The target is an anti-sigma F factor antagonist from Clostridium, a protein of the kind that helps regulate sporulation.

Target sequence: MWKIEEVCNVKIIYLDKEFYLDSNEVFEALIKETLEEKNKIVILSLKNIEFINSTMLGEILRFYKELIHSKGELVISSLSEDIRNLLEVTRINKIIKIFESEVEAIEYFKSLDIDYNNIKRDKK

The binder is a nanobody, numbered sequentially along its chain rather than by an antibody scheme.

Starting sequence: DVQLQASGGGSVQAGGSLRLSCVASQNLDIFFLLGWYRQVPGSQRERVALIFEENTNYAGSVEGRFTISRDNAKNSIYLQMNNLKPEDSAVYYCRAVNNGGYWGQGTQVTVSS

Backbone model:
């Protein structure tokens, strides 16, 4: 199904390579659990994913939209070149930020956290 | 395992058309991403066209001139190339992706001025 880590106030969700068997139920559970928590900053790691169909892409987009509407964020990390090409074909890469690794995604959020902590100086 | 056989290349004058074919040794439904790439000697392979279900994507240099399609009954993917330019001259490779990535052997396209 999936595994969750929390690092530097960011939730990293690692999807199991077999999650496609029950992708609707997986994403329903992930959305519900994440929206019930205060921390809505999510890295969705596709490190173990070799296969994605259109249903799974739709579920990822729905998860993204739910998090954005709840003042959170979702980014994707650790794509194979073929999965990256798939996100380009569907133009999802223009909607959801993509990082080469979980580390790079964490660094992105840490940089936002630094800016937020300094909001009384400059806010954009 | 999976074998892809590309064909349909040849020589054509600028402005002409060619249709490339790629036959897979297995049903296309086992792949989630299919496409065509091309390579000029001394360069890396570059993406030309990709297809995922109803979605297609094209390199900017070929958009509007090339069309990727598939025929599941024949285990084949196609690249219709219209209004060919000398810059389109290359070896064209088909690619099919599931848990691994597979390449066809390539088919040469040569467009003369």
């Amino acid at each position: 199904m999936w595994k969750i880590e929390e690092v530097c106030n960011v939730k990293i969700i690692y999807l199991d390579k077999e999650f496609y068997l029950d992708s609707n139920e997986v994403f329903e559970a992930l959305i519900k659990e994440t929206l019930e928590e205060k921390n809505k900053i999510v890295i969705l790691s596709l490190k173990n994913i070799e296969f994605i169909n259109s249903t799974m892409l739709g579920e990822i987009l729905r998860f993204y939209k739910e998090l954005i509407h709840s003042k959170g964020e979702l980014v994707i990390s650790s794509l194979s070149e073929d999965i990256r090409n798939l996100l380009e074909v569907t133009r999802i890469n223009k909607i959801i930020k993509i990082f080469e690794s979980e580390v790079e995604a964490i660094e992105y959020f840490k940089s936002l956290d630094i800016d937020y902590n300094n909001i009384k100086r400059d806010k954009k | 395992d999976v074998q892809l056989q590309a064909s349909g290349g040849g020589s054509v004058q600028a402005g002409g058309s060619l249709r490339l074919s790629c036959v897979a040794s297995q049903n296309l439904d086992i792949f989630f991403l299919l496409g065509w790439y091309r390579q000029v000697p001394g360069s890396q392979r570059e993406r030309v066209a990709l297809i995922f279900e109803e979605n297609t994507n094209y390199a900017g240099s070929v958009e509007g001139r090339f069309t990727i399609s598939r025929d599941n009954a024949k285990n084949s993917i196609y690249l219709q190339m219209n209004n060919l330019k000398p810059e389109d001259s290359a070896v064209y490779y088909c690619r099919a992706v599931n848990n691994g990535g597979y390449w066809g052997q390539g088919t040469q396209v040569t467009v003369s001025s």

The site centers on a helical stretch of the target, where hydrophobic Leu86 and Val89 sit among polar Asp82, Asn85, Glu88 and Thr90. Nearby are loop residues Glu50, Phe51 and Asn53, and helical Ser54 and Leu57. The binder meets this surface with its three CDR loops and part of its framework.

All structures here are modeled, so every effect on binding is a prediction rather than a measurement. Each step modifies the reference, the best design so far.

## Step 1: L33Y

L33Y, in CDR1, underperforms the starting design in silico. The binder's Leu33 packs against target Asp82 and Leu86, whereas the tyrosine variant has no reliable pose. A bulky, rigid ring may not fit against this helix.

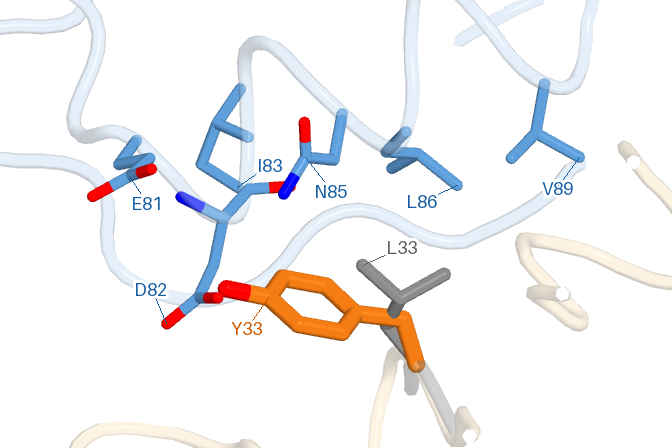
L33Y is overlaid on the reference pose near target Asp82 and Leu86, with the old side chain gray, the new one orange and target residues blue. Throughout, dashed lines are the polar contacts of just the one model drawn; the discussion ignores those that don't recur across predictions.

## Step 2: F52W

F52W, in CDR2, is predicted to bind more weakly. The binder's Phe52 rests on target Ser54, Leu57, Leu86 and Thr90. Tryptophan leaves the binding geometry uncertain, perhaps because its double ring is too large for that patch.

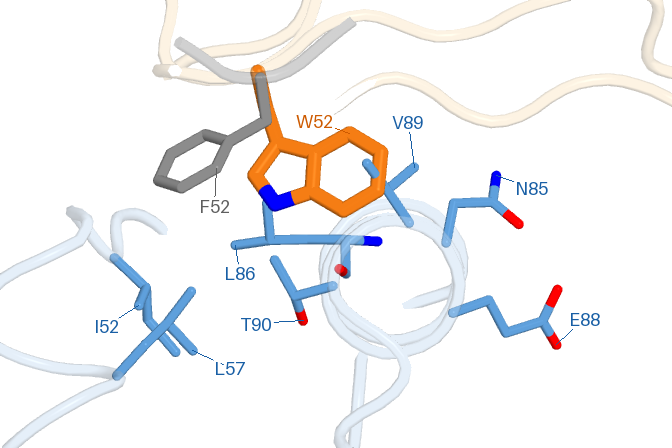
F52W is overlaid on the reference pose near target Leu57, Leu86 and Thr90.

## Step 3: F32E

F32E, in CDR1, outperforms the starting design in silico and becomes the reference. Phenylalanine touches target Glu50, Phe51, Ile83 and Leu86; glutamate keeps Phe51 and adds Asn53. A polar side chain plausibly suits this partly polar loop.

Neighboring contacts shift too. Binder Leu33 trades target Asp82 for Phe51 and Asn85, binder Phe52 trades target Leu57 for Val89, and binder Glu53 loses its hydrogen bond to target Ser54.

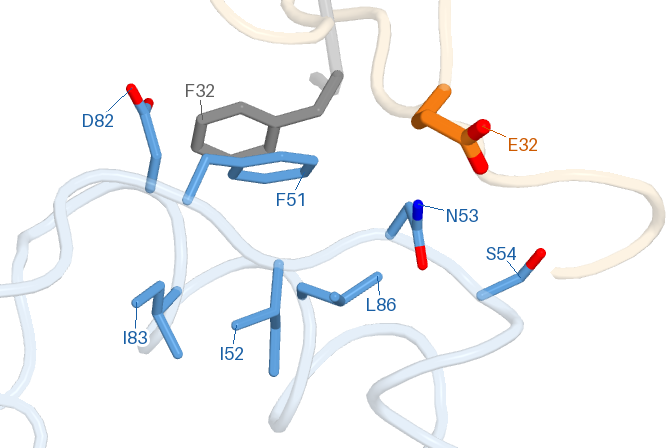
F32E is shown with target Phe51, Asn53 and Leu86.

## Step 4: E32A, L33I

Together, E32A and L33I in CDR1 are predicted to be very harmful, and no dependable pose emerges. Alanine probably cannot reach target Phe51 and Asn53, while isoleucine's earlier branch may pack differently against target Asn85. Either could be responsible.

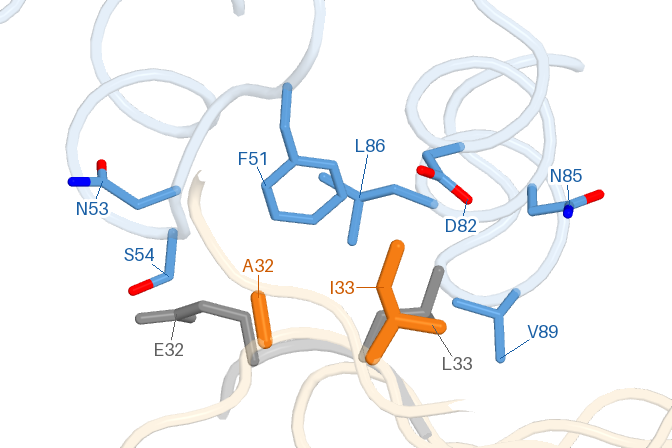
E32A and L33I are overlaid on the reference pose near target Phe51, Asn53 and Asn85.

## Step 5: L33R

With L33R, predicted binding is much weaker. The binder's Leu33 lies against target Phe51 and Asn85, and arginine yields no trustworthy arrangement. Despite target Asp82 nearby, the position seems to prefer leucine's compact, nonpolar shape.

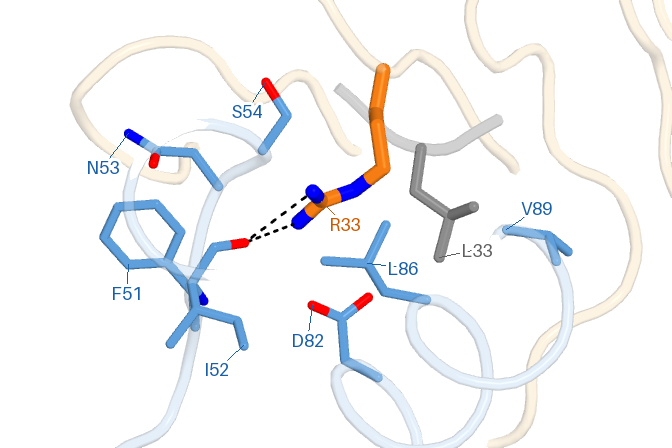
L33R is shown with target Phe51, Asp82 and Leu86.

## Step 6: L50F, F52L, R95G, V97R

L50F and F52L in CDR2, with R95G and V97R in CDR3, underperform badly in silico. The first two reshape side chains covering target Val89. The others remove a salt bridge to target Asp82 and put a long, charged residue where valine meets target Phe51. Without a settled pose, these effects cannot be separated.

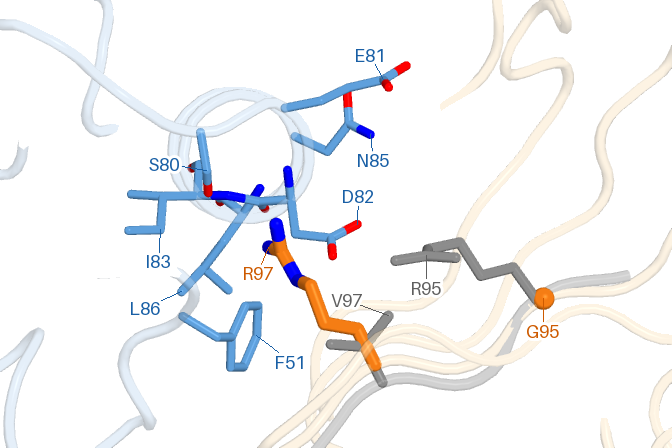
R95G and V97R are overlaid on the reference pose near target Phe51 and Asp82.

## Step 7: E32F, F52Y

E32F plus F52Y is predicted to bind far more weakly, and its placement is uncertain. Restoring binder Phe32 reverses the gain of step 3, while tyrosine adds a hydroxyl to the ring lying on target Leu86 and Val89. The hydroxyl's own effect is not isolated.

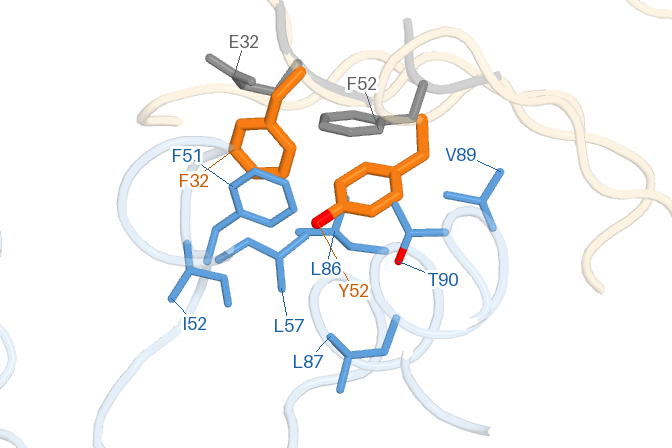
E32F and F52Y are overlaid on the reference pose near target Phe51, Leu86 and Val89.

## Step 8: L33H, R95I, V97L, N98Q

L33H, with R95I, V97L and N98Q in CDR3, is predicted to do considerable harm. Isoleucine cannot replace the salt bridge to target Asp82, and the other replacements alter side chains touching or grazing target Phe51. No credible pose shows which matters most.

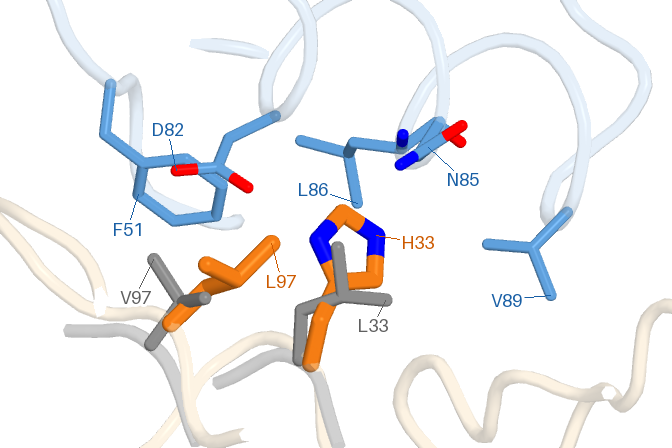
L33H and V97L are overlaid on the reference pose near target Phe51 and Asp82.

## Step 9: R95G, N98G

In silico, R95G with N98G underperforms by a wide margin and gives no firm pose. Binder Asn98 only grazes target Phe51, so losing the salt bridge from binder Arg95 to target Asp82 is the likelier cause. Two glycines may also loosen CDR3.

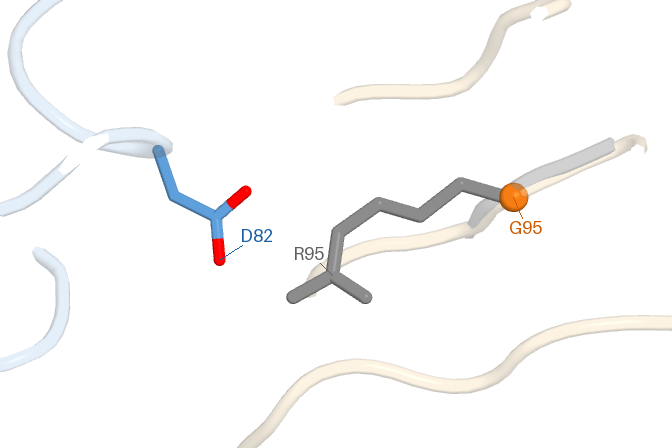
R95G is overlaid on the reference pose beside target Asp82.

## Step 10: F52Y, E54K, N57L, G100K

F52Y, E54K and N57L in CDR2, with G100K in CDR3, are predicted to be helpful, and all four enter the reference. Binder Leu57 keeps asparagine's contact with target Val89 and adds Glu88, plausibly offering a better nonpolar surface. Binder Tyr52 holds target Leu86, Val89 and Thr90 but leaves Ser54, whose backbone now forms a hydrogen bond with binder Glu32.

Neither lysine makes a lasting contact, although added positive charge might complement this acidic site. No single replacement can take the credit.

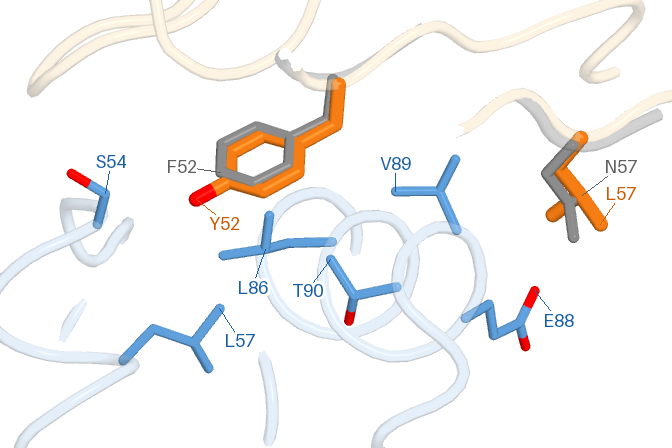
F52Y and N57L are shown with target Leu86, Glu88 and Val89.

## Step 11: E32G, L33Y, L57P, V97T

Combining E32G, L33Y, L57P and V97T is predicted to weaken binding greatly, leaving the pose unresolved. Glycine removes the side chain bonded to target Ser54, proline constrains the backbone near target Val89, and threonine brings polarity beside target Phe51. L33Y already underperformed alone.

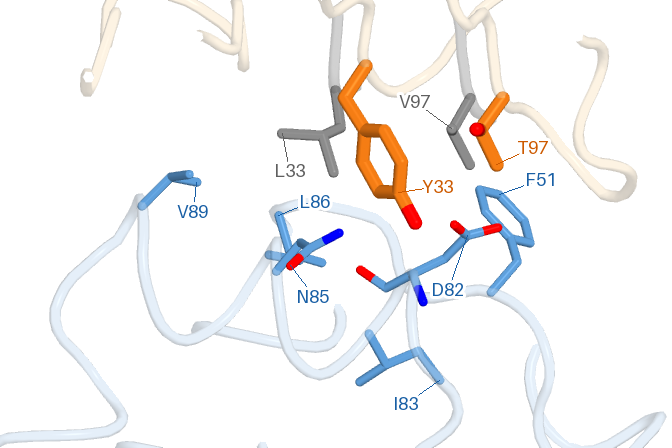
L33Y and V97T are shown with target Phe51, Asp82 and Asn85.

## Step 12: N55R

N55R, in CDR2, strongly underperforms the reference in silico. The binder's Asn55 packs against target Val89, but the arginine variant cannot be placed with confidence. Its length, or repulsion from nearby target Arg91, could explain this.

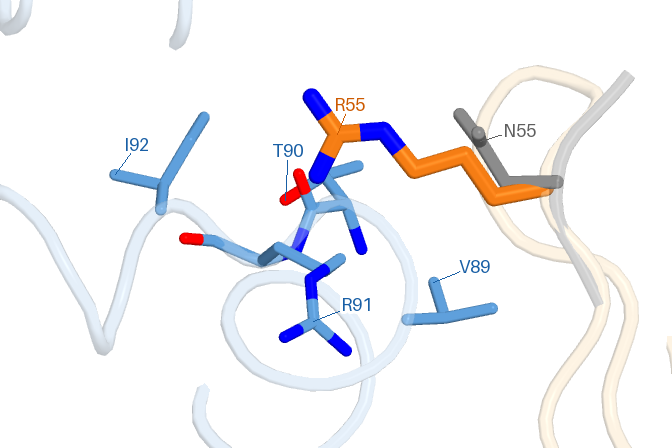
N55R is overlaid on the reference pose near target Val89 and Arg91.

## Step 13: F31L, Y52F

F31L in CDR1, with Y52F, is predicted to bind more tightly, and both carry forward. Binder Phe52 regains contact with target Ser54, whose hydrogen bond switches from binder Glu32 back to binder Glu53. Dropping the hydroxyl may let the ring settle better. Position 31 makes no persistent contact with either side chain, but an indirect contribution remains possible.

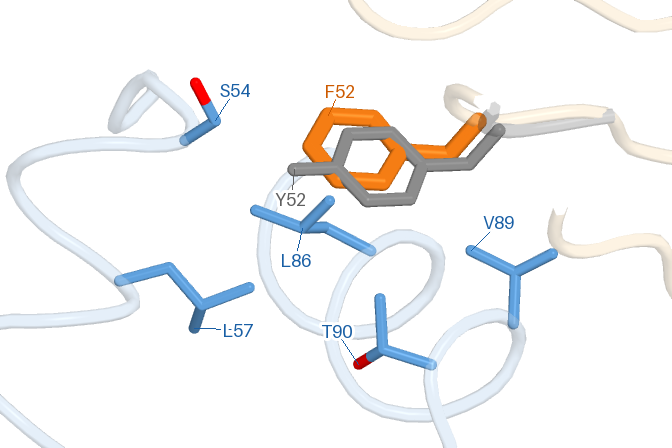
Y52F is shown with target Ser54, Leu86, Val89 and Thr90.

## Step 14: E32Y, E53L, N55F, V97T

E32Y, E53L, N55F and V97T are together predicted to be harmful. Binder Tyr32 loses hold of target Phe51 and Asn53, binder Leu53 gives up the hydrogen bond to target Ser54, and binder Leu33 slips off target Phe51. Binder Phe55 still touches target Val89 and Thr90, and binder Thr97 keeps valine's partners. The cost therefore probably arises around positions 32 and 53.

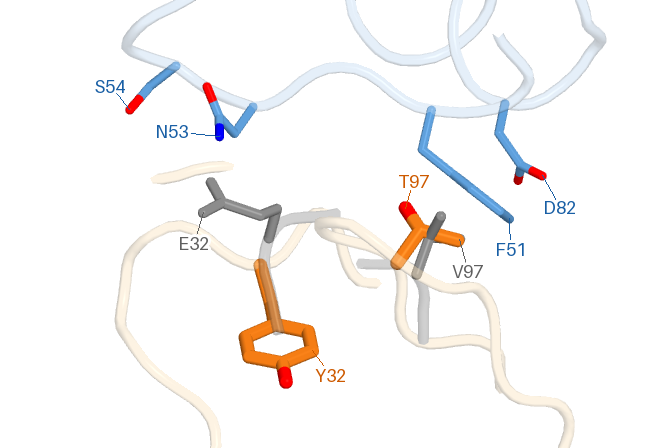
E32Y and V97T are shown with target Phe51, Asn53 and Asp82.

## Step 15: N55L, R95E

Predicted binding is far weaker with N55L and R95E, and no convincing pose appears. Glutamate puts a negative charge where arginine pairs with target Asp82, making repulsion likely. Leucine's effect beside target Val89 and Thr90 cannot be judged separately.

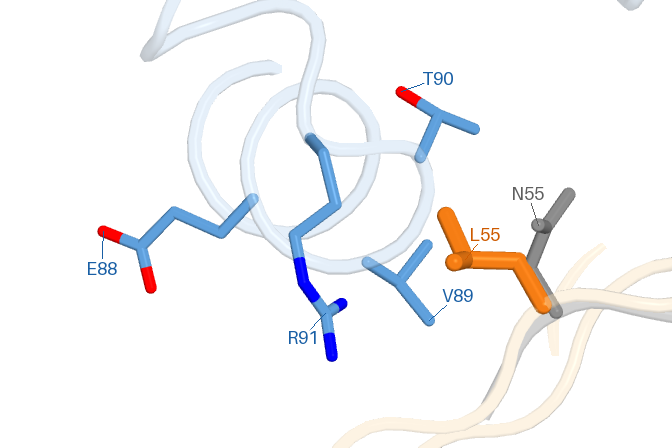
N55L is overlaid on the reference pose near target Val89 and Thr90.

## Step 16: E32Y, L33V, T56W, V97H

The set E32Y, L33V, T56W and V97H underperforms severely in silico, with no stable placement. Three replacements change the side chains surrounding target Phe51. The other puts a large tryptophan in CDR2, where threonine only brushes target Val89 and Arg91. Poor fit at either place is plausible.

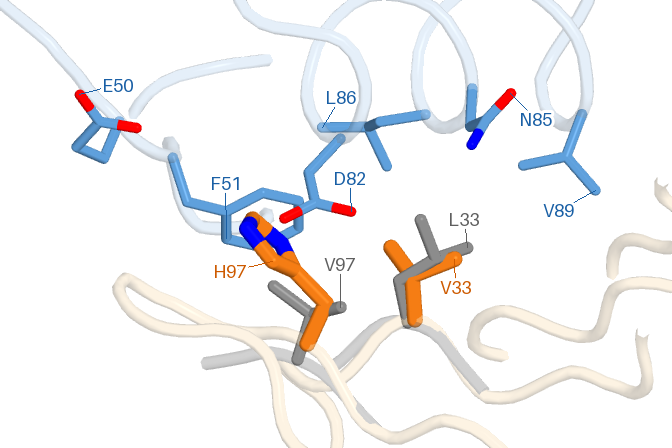
L33V and V97H are overlaid on the reference pose near target Phe51, Asp82 and Asn85.

## Step 17: E32D, F52G

E32D with F52G is predicted to bind more weakly. The shorter binder Asp32 leaves target Phe51, keeps Asn53, and forms hydrogen bonds with Ser54, including its backbone. Binder Gly52 only skims target Val89.

Binder Leu33 moves from target Phe51 to Val89, and binder Asn55 bonds to that valine's backbone. Meanwhile, binder Leu50 loses target Val89 and binder Glu53 loses its hydrogen bond. The new polar contacts apparently cannot repay the lost packing.

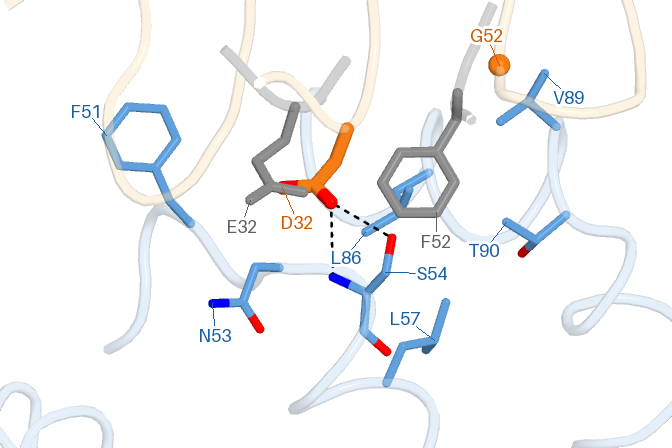
E32D and F52G are shown with target Asn53, Ser54 and Val89.

## Step 18: L33M, F52Y, R95G, N99G

Large harm is predicted for L33M, F52Y, R95G and N99G, whose pose stays undetermined. Binder Asn99, in CDR3, has only glancing contact with target Tyr20 and Glu50, and an earlier reference accommodated Tyr52. Suspicion falls more on losing binder Leu33's packing and the salt bridge to target Asp82.

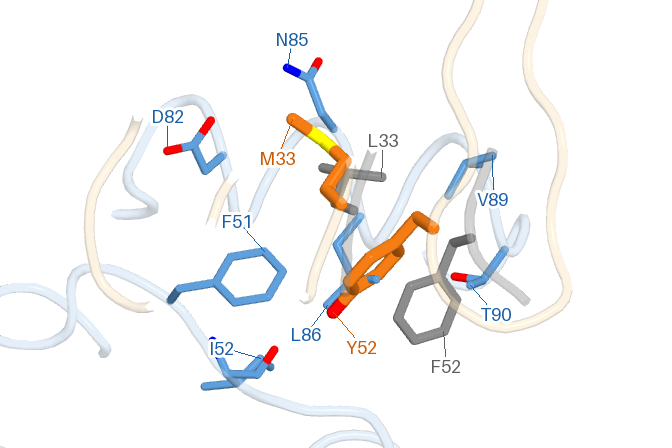
L33M and F52Y are overlaid on the reference pose near target Phe51, Leu86 and Val89.

## Step 19: N55D, T56V, L57G, R95I

N55D, T56V, L57G and R95I markedly underperform in silico and produce no reliable pose. Glycine removes the side chain covering target Glu88 and Val89, its two neighbors change polarity, and isoleucine again removes the charge facing target Asp82. Their individual shares are unknown.

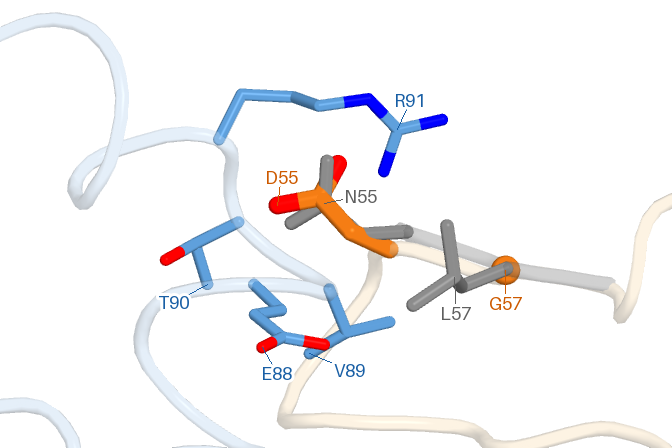
N55D and L57G are overlaid on the reference pose near target Glu88, Val89 and Thr90.

## The resulting design

The best design is the reference from step 13, carrying F31L, F32E, E54K, N57L and G100K. It far outperforms the start in silico, though its modeled interface is only moderately confident.

Final sequence: DVQLQASGGGSVQAGGSLRLSCVASQNLDILELLGWYRQVPGSQRERVALIFEKNTLYAGSVEGRFTISRDNAKNSIYLQMNNLKPEDSAVYYCRAVNNKGYWGQGTQVTVSS

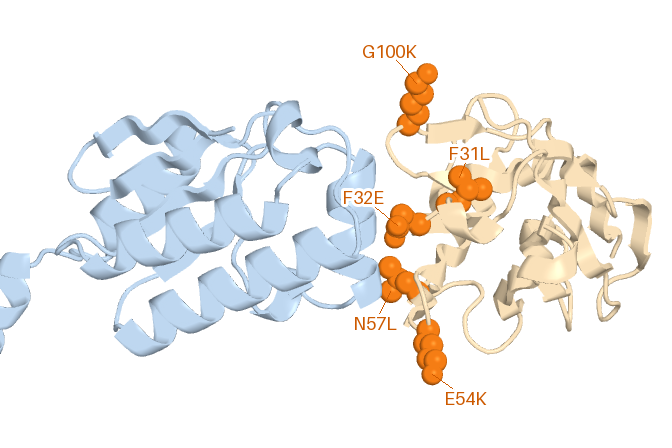
The final complex shows the target in pale blue, the binder in pale orange, and side chains that differ from the start as orange spheres.

## What this target wants

The predictions favor nonpolar cover for target Leu86 and Val89, supplied by binder Phe52 with Leu50 and Leu57 alongside. Around target Phe51, they favor binder Leu33 and Val97, plus glutamate at position 32, the only gain traced to a single replacement.

Polar partners complete the modeled interface. Binder Arg95 pairs with target Asp82, and binder Glu53 bonds to target Ser54. Framework Tyr37 and Arg47, never varied, bond to target Asn85, with Arg47 also forming a salt bridge to target Glu88.

The predictions argue against tyrosine or arginine at binder position 33, tryptophan at 52, arginine at 55, and aromatic residues at 32. They also favor keeping the ring at 52 and the positive charge at 95, although those were only ever removed alongside other replacements.